Reshaping a nanobody against a phage portal protein

The surface this nanobody covers on its target, a phage portal protein, spans helices, strands and loops, with hydrophobic side chains scattered among charged ones. Every structure here is computed, and every effect rests on a model's assessment of the predicted interface, with nothing measured.

The target, possibly one domain of the protein, is: MSSLKAFLNPIQTENREVFISDRFQENGEKVPFVIRPISQDENETIIRKHTKKDKKKENEYFDRVAYNQDLVSTAVVEPDLKSDELQRAYGVIGESKLLAKMLYVGEYADLMKEVQELSGLDKDINDDIEEAKN

The starting nanobody is: QVQLVESGGGLVQPGGSLRLSCAASGFTYFPFGLYWVRQAPGKGPEWLSHMNLLIGTIKYTDSVKGRFTISRDNAKNTLYLQMNSLKPDDTAVYYCVAFRLIGGSKIYWGQGTQVTVSS

Computed backbone of the complex, before any changes:
């Protein structure tokens, strides 16, 4: 029988500091992005948000680009992408648009990869199968 | 009800080509991972190819890399395996497999289609 206490008090996966670019510095020191793991419930919510039915054929359409943009911006803890000051400085409204404005293409791709890895979304064929078996 | 139905198997000569299809139906949302797996007589299953539909990556095992190509037709909800330069060692039952995360982690297997590579 499983112990209820263990499931009431799980060890949490820590946030991860990621140094995406040397361009972000304070007092000559590099400032990292801080990202958090995404829960199953959050991931399902974002997937449903970006899954639509084709009006003509009742086919589902998944917007993978919009999903990944929403996922990455949801996972960023620092900087605070909701900051009005920060959004005004970059001339945008919204967390996803702010992040896309702040980062060059390669920097954005690197951040996305770190977010996917922290939450286990990039697992290969053997990892997926072993988890399903267990 | 999730269903996966493979087709396109058959007898082919060494060096030949074959295209397998897997028709998928019954998903409330698209599957996150699609795989081709084969099992030769007297051997365990060999996981050949993976298409991660969430992040858009494709991977192959070394034994088929460069010869086999996984692809998908979103409009037909069909997974394909293009098999070129076939060898007798490729003789096996081929299965498509789908992995989902929405509503819990689930693995779904097709019934399989026989591929025989022989003179």
């Amino acid at each position: 029988m499983s112990s209820l206490k263990a499931f009431l008090n799980p060890i949490q996966t820590e946030n991860r500091e990621v140094f995406i670019s040397d361009r972000f510095q304070e007092n000559g020191e590099k400032v990292p992005f801080v990202i958090r793991p995404i829960s199953q419930d959050e991931n399902e919510t974002i997937i449903r948000k970006h899954t639509k039915k084709d009006k003509k054929k009742e086919n589902e359409y998944f917007d993978r680009v919009a999903y990944n943009q929403d996922l990455v911006s949801t996972a960023v803890v620092e900087p605070d992408l909701k900051s009005d000051e920060l959004q005004r400085a970059y001339g945008v409204i919204g967390e996803s648009k702010l992040l896309a404005k702040m980062l060059y293409v390669g920097e954005y791709a690197d951040l996305m990869k770190e977010v996917q890895e922290l939450s286990g979304l990039d697992k290969d064929i053997n990892d997926d199968i072993e988890e399903a078996k267990n | 009800q999730v269903q996966l139905v493979e087709s396109g198997g058959g007898l082919v000569q060494p060096g030949g080509s074959l295209r397998l299809s897997c028709a998928a139906s019954g998903f409330t949302y698209f599957p996150f991972g699609l795989y081709w797996v084969r099992q030769a007589p007297g051997k365990g299953p060999e996981w050949l190819s993976h298409m991660n539909l969430l992040i858009g990556t494709i991977k192959y095992t070394d034994s088929v890399k460069g010869r086999f190509t996984i692809s998908r037709d979103n409009a037909k909800n069909t997974l394909y395996l293009q098999m070129n330069s076939l060898k007798p060692d490729d003789t096996a039952v081929y299965y498509c497999v789908a992995f989902r995360l929405i509503g819990g982690s689930k693995i779904y297997w097709g019934q399989g289609t026989q591929v025989t590579v022989s003179s």

Numbering runs sequentially along each chain, with no antibody scheme. Each round makes substitutions in the parent, the best binder so far.

The first round makes Tyr35Val in CDR1, where the tyrosine packs on target Ile125 and hydrogen bonds to target Asp128. Would you call the result a stronger or weaker binder in the model? Weaker. No reliable pose emerges, so new contacts cannot be read, but valine may be too short to fill the tyrosine's place.

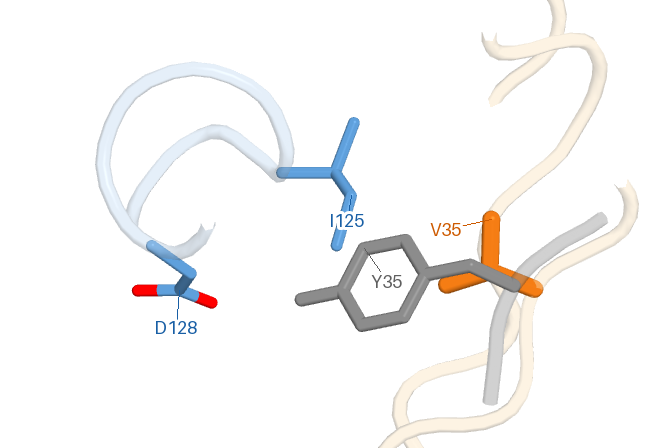
Tyr35Val near target Ile125 and Asp128, with the old side chain gray, the new one orange and target residues blue. Each close-up shows one of several predicted models, with close polar atoms joined by dashes; only those that persist from model to model count as bonds in the text.

Leu53 in CDR2 only grazes target Phe62 and Arg64. In which direction does Leu53Lys push predicted binding? Sharply downward. The model cannot place this variant with confidence. A positive charge near the target's arginine may be unwelcome, though such light contacts hardly explain so large a loss.

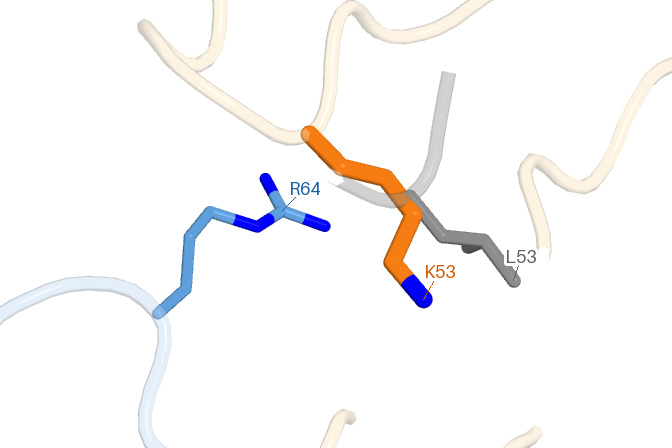
Leu53Lys near target Arg64.

Next, Tyr35Arg replaces the ring on target Ile125, while Leu53Ala trims the leucine beside target Phe62 and Arg64. What is the predicted impact on binding strength? It decreases, and the pose is uncertain. Arginine might seem suited to target Asp128, but any such benefit does not rescue the pair, and the blame cannot be divided.

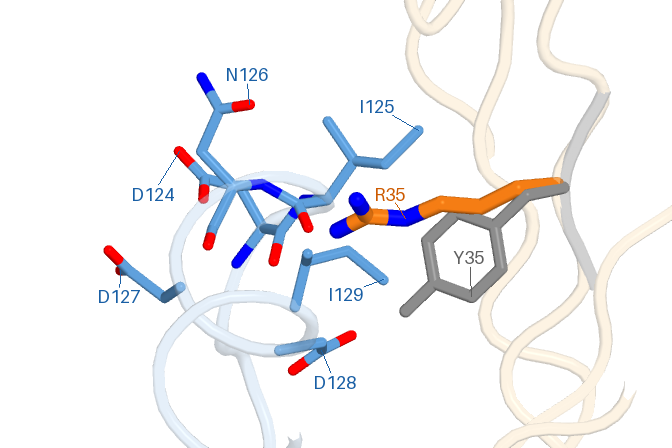
Tyr35Arg, laid onto the parent's pose, beside target residues Asp124 through Ile129.

Phe32 in CDR1 rests against Ile47 on a target helix. Does predicted binding rise after Phe32Ile? No, it falls, with no dependable pose. Hydrophobicity alone seems insufficient here, and a branched side chain may fit poorly where a flat ring sat.

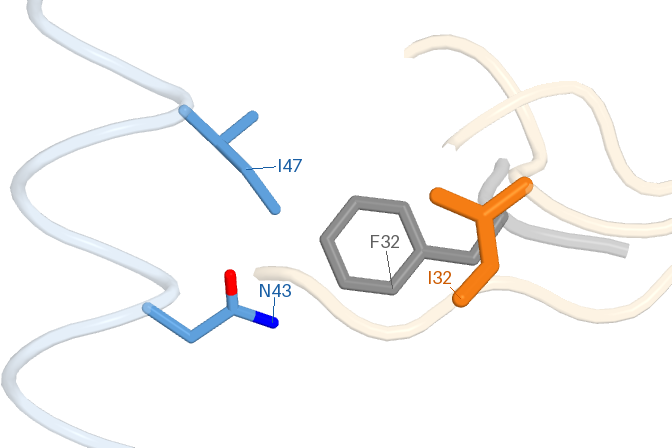
Phe32Ile near target Asn43 and Ile47.

Tyr35His now comes with Leu54Tyr and Gly56Ala in CDR2. Tyr35 contacts target Ile125 and Asp128, Leu54 nestles against target Ile47, Phe62 and Tyr67, and Gly56 brushes target Arg64. Is this combination likely to harm binding? Yes, the predicted harm is large, and no clear pose remains. Crowding at position 54 is plausible, but none of the substitutions is tested alone.

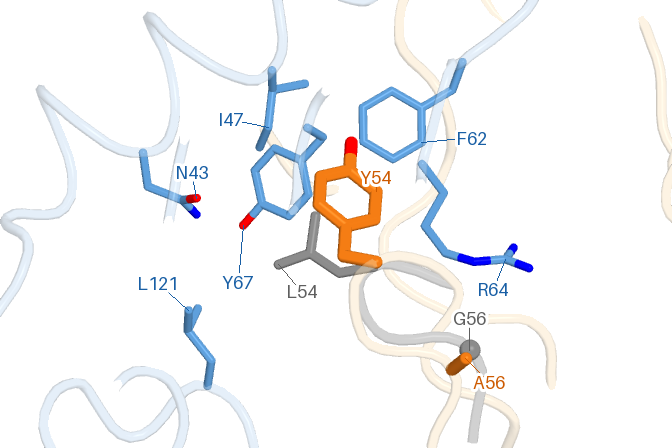
Leu54Tyr and Gly56Ala among target residues including Ile47, Phe62, Arg64 and Tyr67.

Phe32His changes the ring on target Ile47, and His50Asn changes a CDR2 residue lying against target Ile125. Does this variant represent a predicted improvement? Yes, and it becomes the parent. The pose shifts, leaving His32 barely against Ile47, while Asn50 hydrogen bonds to target Asp124. Binder Asn52 also bonds to that aspartate, binder Lys59 forms a salt bridge with it, and the Leu54 backbone bonds to target Asn68. These polar links may outweigh packing lost on target Thr51 and Ile129, though the credit belongs to the pair.

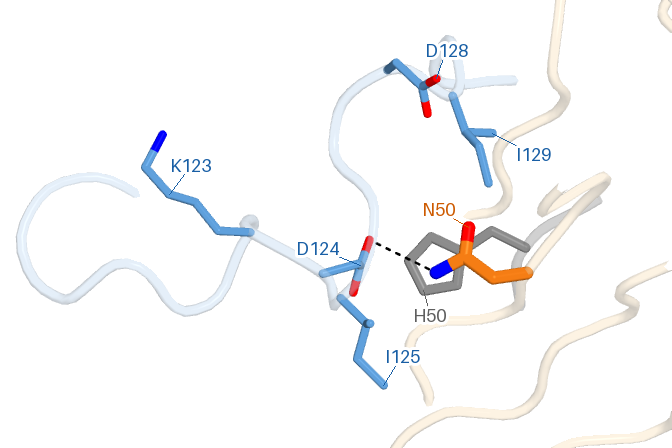
His50Asn near target Lys123, Asp124, Ile125, Asp128 and Ile129.

The next round pairs Phe30Val with Tyr35Val, both in CDR1. Phe30 packs on target Ile47 and Phe62 and bonds through its backbone to target Glu60, while Tyr35 now packs on target Ile125 and bonds to its backbone. Would you expect a stronger or weaker binder? Weaker, the model says. Val30 lies along target Glu60, Tyr61 and Phe62, and Val35 still touches Ile125, without the hydrogen bond. The pose moves, and binder Asn50, Asn52 and Lys59 lose their polar links to target Asp124, which new links to Glu60 apparently cannot offset.

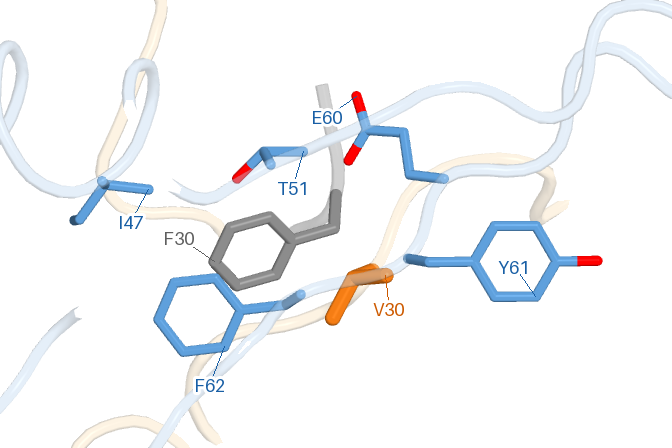
Phe30Val near target Ile47, Thr51, Glu60, Tyr61 and Phe62.

Tyr29Glu, Leu54Trp and Ile55Tyr arrive together. Tyr29 in CDR1 contacts target Glu60, Leu54 sits against target Ile47, Phe62 and Tyr67, and Ile55 in CDR2 packs on target Gln116, Leu121 and Asp122. Which way does predicted binding move? Steeply downward, with no trustworthy pose. The new acid could repel Glu60, or the bulky rings could overfill the space the aliphatic side chains occupied.

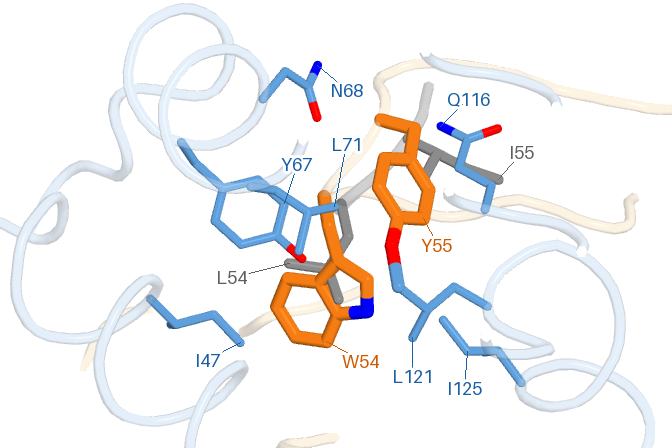
Leu54Trp and Ile55Tyr among target residues including Ile47, Tyr67, Gln116 and Leu121.

Phe30Tyr and Leu54Met alter residues that both touch target Ile47 and Phe62, while Gly103Pro alters a CDR3 glycine skimming target Glu44 and Arg48. What happens to predicted binding strength? It decreases greatly, and the model finds no convincing arrangement. The first two substitutions are chemically mild, whereas proline restricts the backbone and removes its amide hydrogen, but any of them could be responsible.

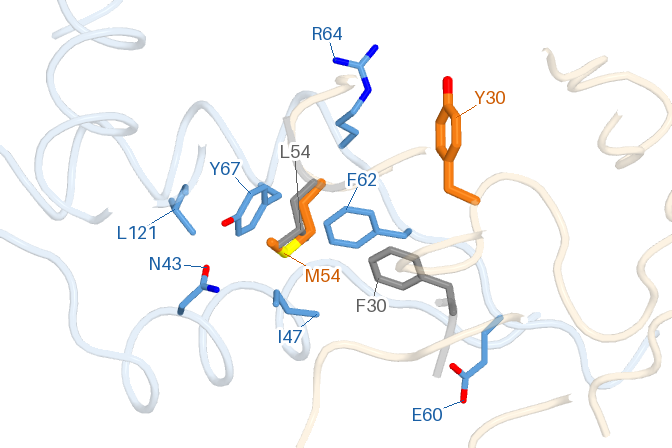
Leu54Met and Phe30Tyr near target residues including Ile47, Glu60, Phe62 and Tyr67.

Phe27 in CDR1 makes only glancing contact with target Glu58 and Asn59. Does predicted binding rise after Phe27Asn? No, it stays about flat, and the parent is kept. Asn27 hydrogen bonds to Glu58, binder Arg100 pairs with target Glu60, and binder Leu101 reaches target Ile47. A bond at the rim may gain little because water competes for the same groups.

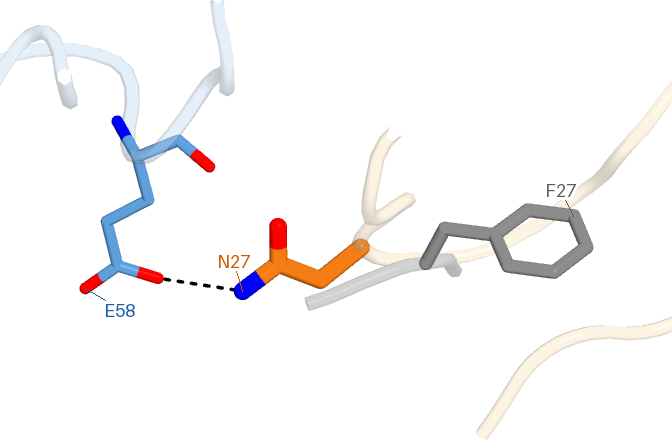
Phe27Asn near target Glu58, with the parent laid onto the new pose.

Phe30Val now returns alone, replacing the ring on target Ile47 and Phe62. Is it likely to be harmful to binding? No, it is predicted to be beneficial, and it is carried forward. Val30 keeps the Phe62 contact and the backbone bond to target Glu60. Binder Tyr29 regains target Thr51 and the backbone of binder Leu101 bonds to target Gln40, although the links from Asn52 to target Asp124 and from Lys59 to target Asp127 disappear. The smaller side chain may let the loops settle better. This also points to Tyr35Val as the liability in their earlier pairing.

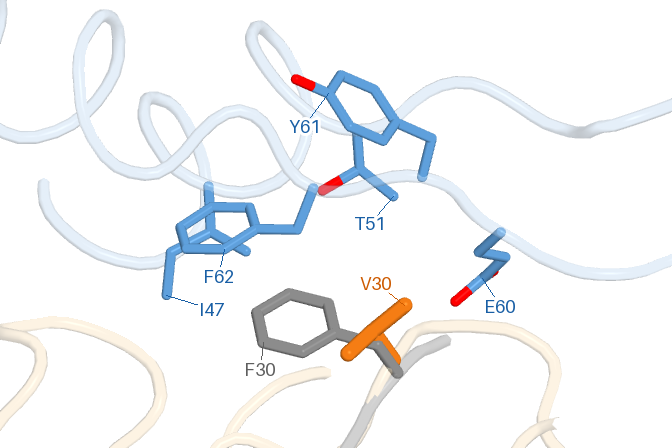
Phe30Val near target Ile47, Thr51, Glu60, Tyr61 and Phe62.

Ile58 in CDR2 shares a backbone-to-backbone hydrogen bond with target Ala132. Is Ile58Leu a predicted improvement? No, it is a large regression. Leu58 holds no lasting contact, binder Lys59 leaves target Ile129 and Glu130, and Val30 loses its bond to target Glu60. Isoleucine branches close to the backbone and favors an extended shape, so it may position this stretch in a way its isomer cannot.

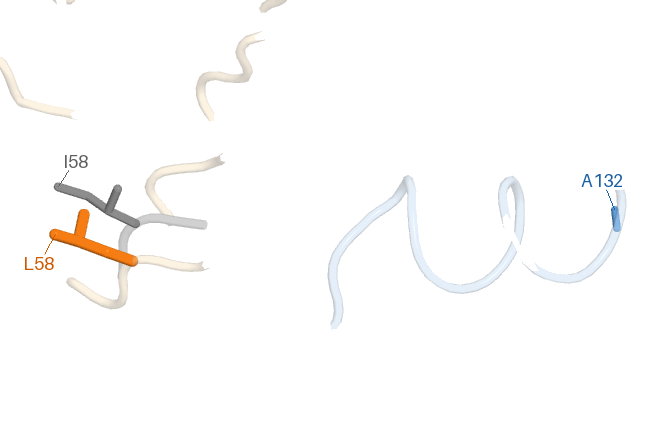
Ile58Leu near target Ala132.

Tyr35Val is next combined with Phe99Trp in CDR3. Both old rings pack on target Ile125, and the tyrosine also bonds to its backbone. Would you call the modelled result stronger or weaker? Weaker. Trp99 spreads across target Lys123, Asp124 and Ile125, but Val35 scarcely reaches Ile125. The shifted pose also loses backbone bonds to target Glu60 and Ala132, and Leu54 leaves target Tyr67. Valine again looks too short.

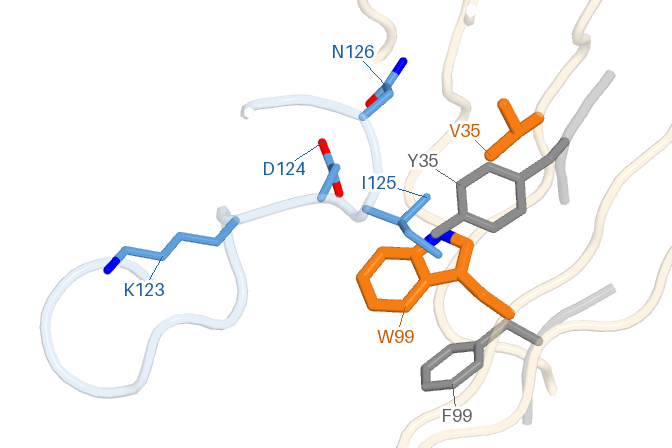
Phe99Trp and Tyr35Val beside target Lys123, Asp124, Ile125 and Asn126.

Thr28Ile in CDR1, Gly56Asn and Gly103Pro change residues that only brush target Glu60, Arg64 and Glu44, respectively. In which direction do they push predicted binding? Far downward, leaving the pose unresolved. The lost contacts explain little. Glycine permits backbone shapes that other residues resist, so replacing either one may distort a loop.

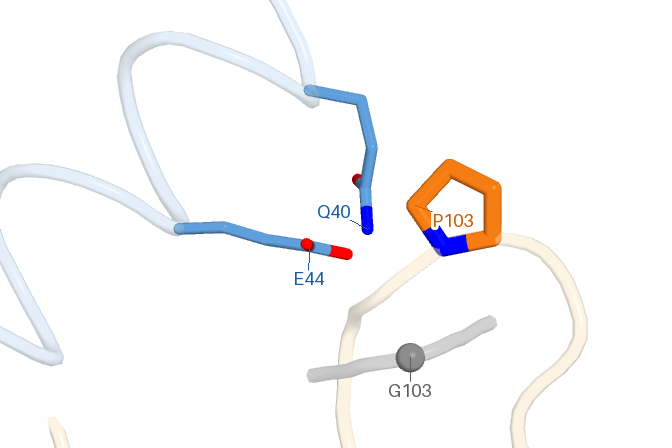
Gly103Pro, laid onto the parent's pose, near target Gln40 and Glu44.

Tyr35Leu, Leu54Thr and Thr57Val come next. Tyr35 holds target Ile125, Leu54 lies against target Ile47, Phe62 and Tyr67, and Thr57 in CDR2 touches target Glu131. What is their expected impact on binding strength? It drops heavily, and no pose is credible. A small polar threonine may cover Leu54's hydrophobic partners poorly, though its effect is not isolated.

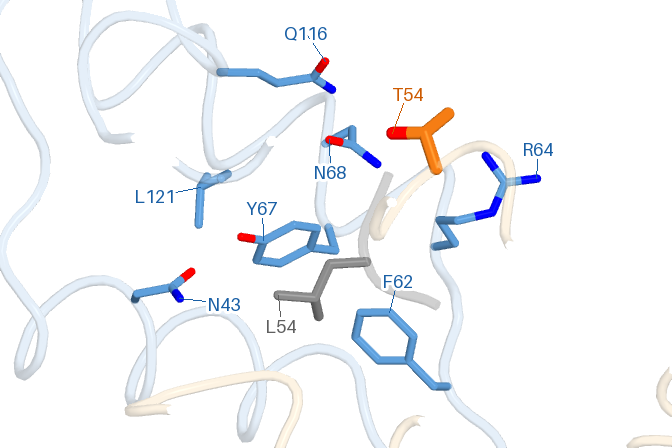
Leu54Thr, laid onto the parent's pose, near target residues including Phe62, Tyr67 and Asn68.

Tyr35Leu and Phe99Trp replace the rings on target Ile125, while Arg100Ser replaces a CDR3 residue with no persistent target contact. Does predicted binding rise? Yes, and all three pass into the new parent. Leu35 packs on Ile125, Trp99 covers target Lys123 through Ile125, and Ser100 stays clear. As the pose shifts, binder Tyr29 reaches target Ile47, and framework Val37 and Pro45 meet target Ile129 and Lys133, while the bonds from Asn50 to target Asp124 and Ile58 to target Ala132 go. Leucine's longer reach may explain the contrast with the Val35 and Trp99 variant, but Ser100 differs too. Evidently the tyrosine's hydrogen bond is dispensable in this setting.

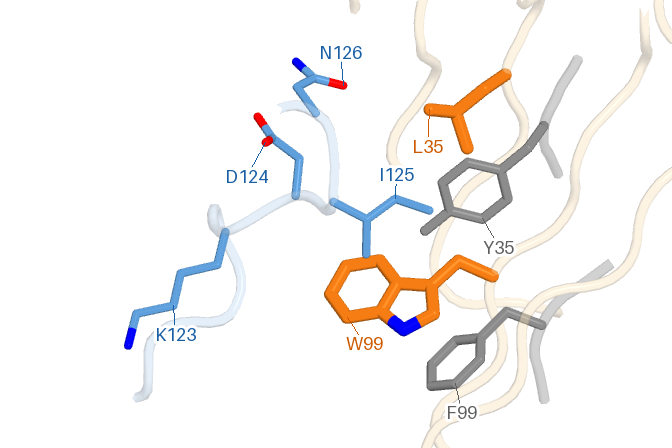
Phe99Trp and Tyr35Leu beside target Lys123, Asp124, Ile125 and Asn126.

Tyr29Arg replaces a ring now lying across target Ile47, Arg48 and Thr51, and Leu54Phe replaces the leucine on target Ile47, Phe62 and Tyr67. Is the pair likely to harm binding? Yes, the model predicts severe harm. Arg29 forms a salt bridge with target Glu44 but sits near the like charge of Arg48. Phe54 keeps the leucine's contacts and adds target Leu121, yet CDR3 loses backbone bonds to target Gln40 and Glu44. Repulsion, lost tyrosine packing or crowding could each contribute.

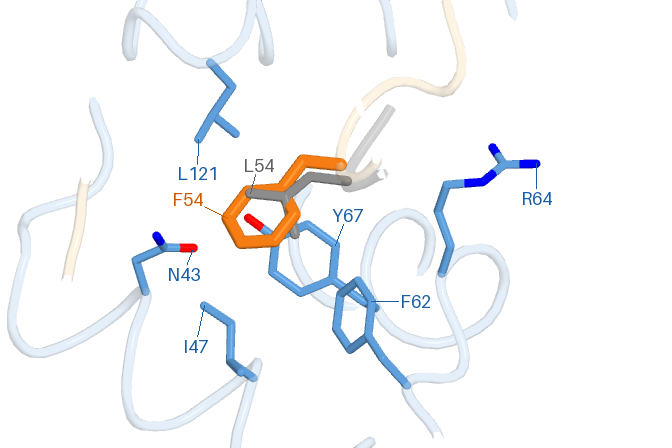
Leu54Phe among target residues including Ile47, Phe62, Tyr67 and Leu121.

The best design overall carries Phe30Val, Phe32His, Tyr35Leu, His50Asn, Phe99Trp and Arg100Ser. Its predicted binding is far better than the start's, with moderate confidence in the modelled interface.

Its sequence is: QVQLVESGGGLVQPGGSLRLSCAASGFTYVPHGLLWVRQAPGKGPEWLSNMNLLIGTIKYTDSVKGRFTISRDNAKNTLYLQMNSLKPDDTAVYYCVAWSLIGGSKIYWGQGTQVTVSS

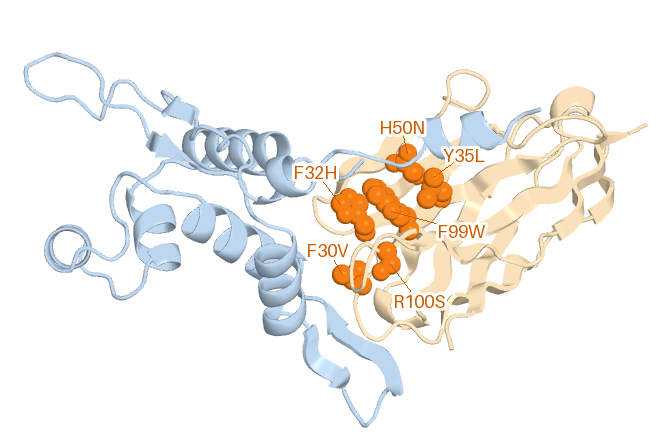
The final complex, with the target pale blue, the binder pale orange and side chains that differ from the start as orange spheres.

The predictions favor covering two hydrophobic areas of this target. Around target Ile47, Phe62 and Tyr67, they favor binder Tyr29, a compact valine at 30 and leucine at 54, with Ile55 alongside on target Leu121. Every variant replacing Leu54 fares far worse, though each carries other substitutions. Around target Ile125 and Ile129, they favor leucine at 35 together with tryptophan at 99, supported by binder Ile107, Val37 and Trp109.

Polar groups complete the modelled interface. Binder His32 and Asn52 bond to the backbone of target Leu121, Asn50 bonds to target Asn126, Lys59 pairs with target Asp124, and the CDR3 backbone bonds to target Gln40 and Glu44. The predictions disfavor valine at binder position 35, isoleucine at 32, lysine at 53 and leucine at 58. Less certainly, since these appear only in combinations, they argue against charging position 29 or replacing Gly56 and Gly103.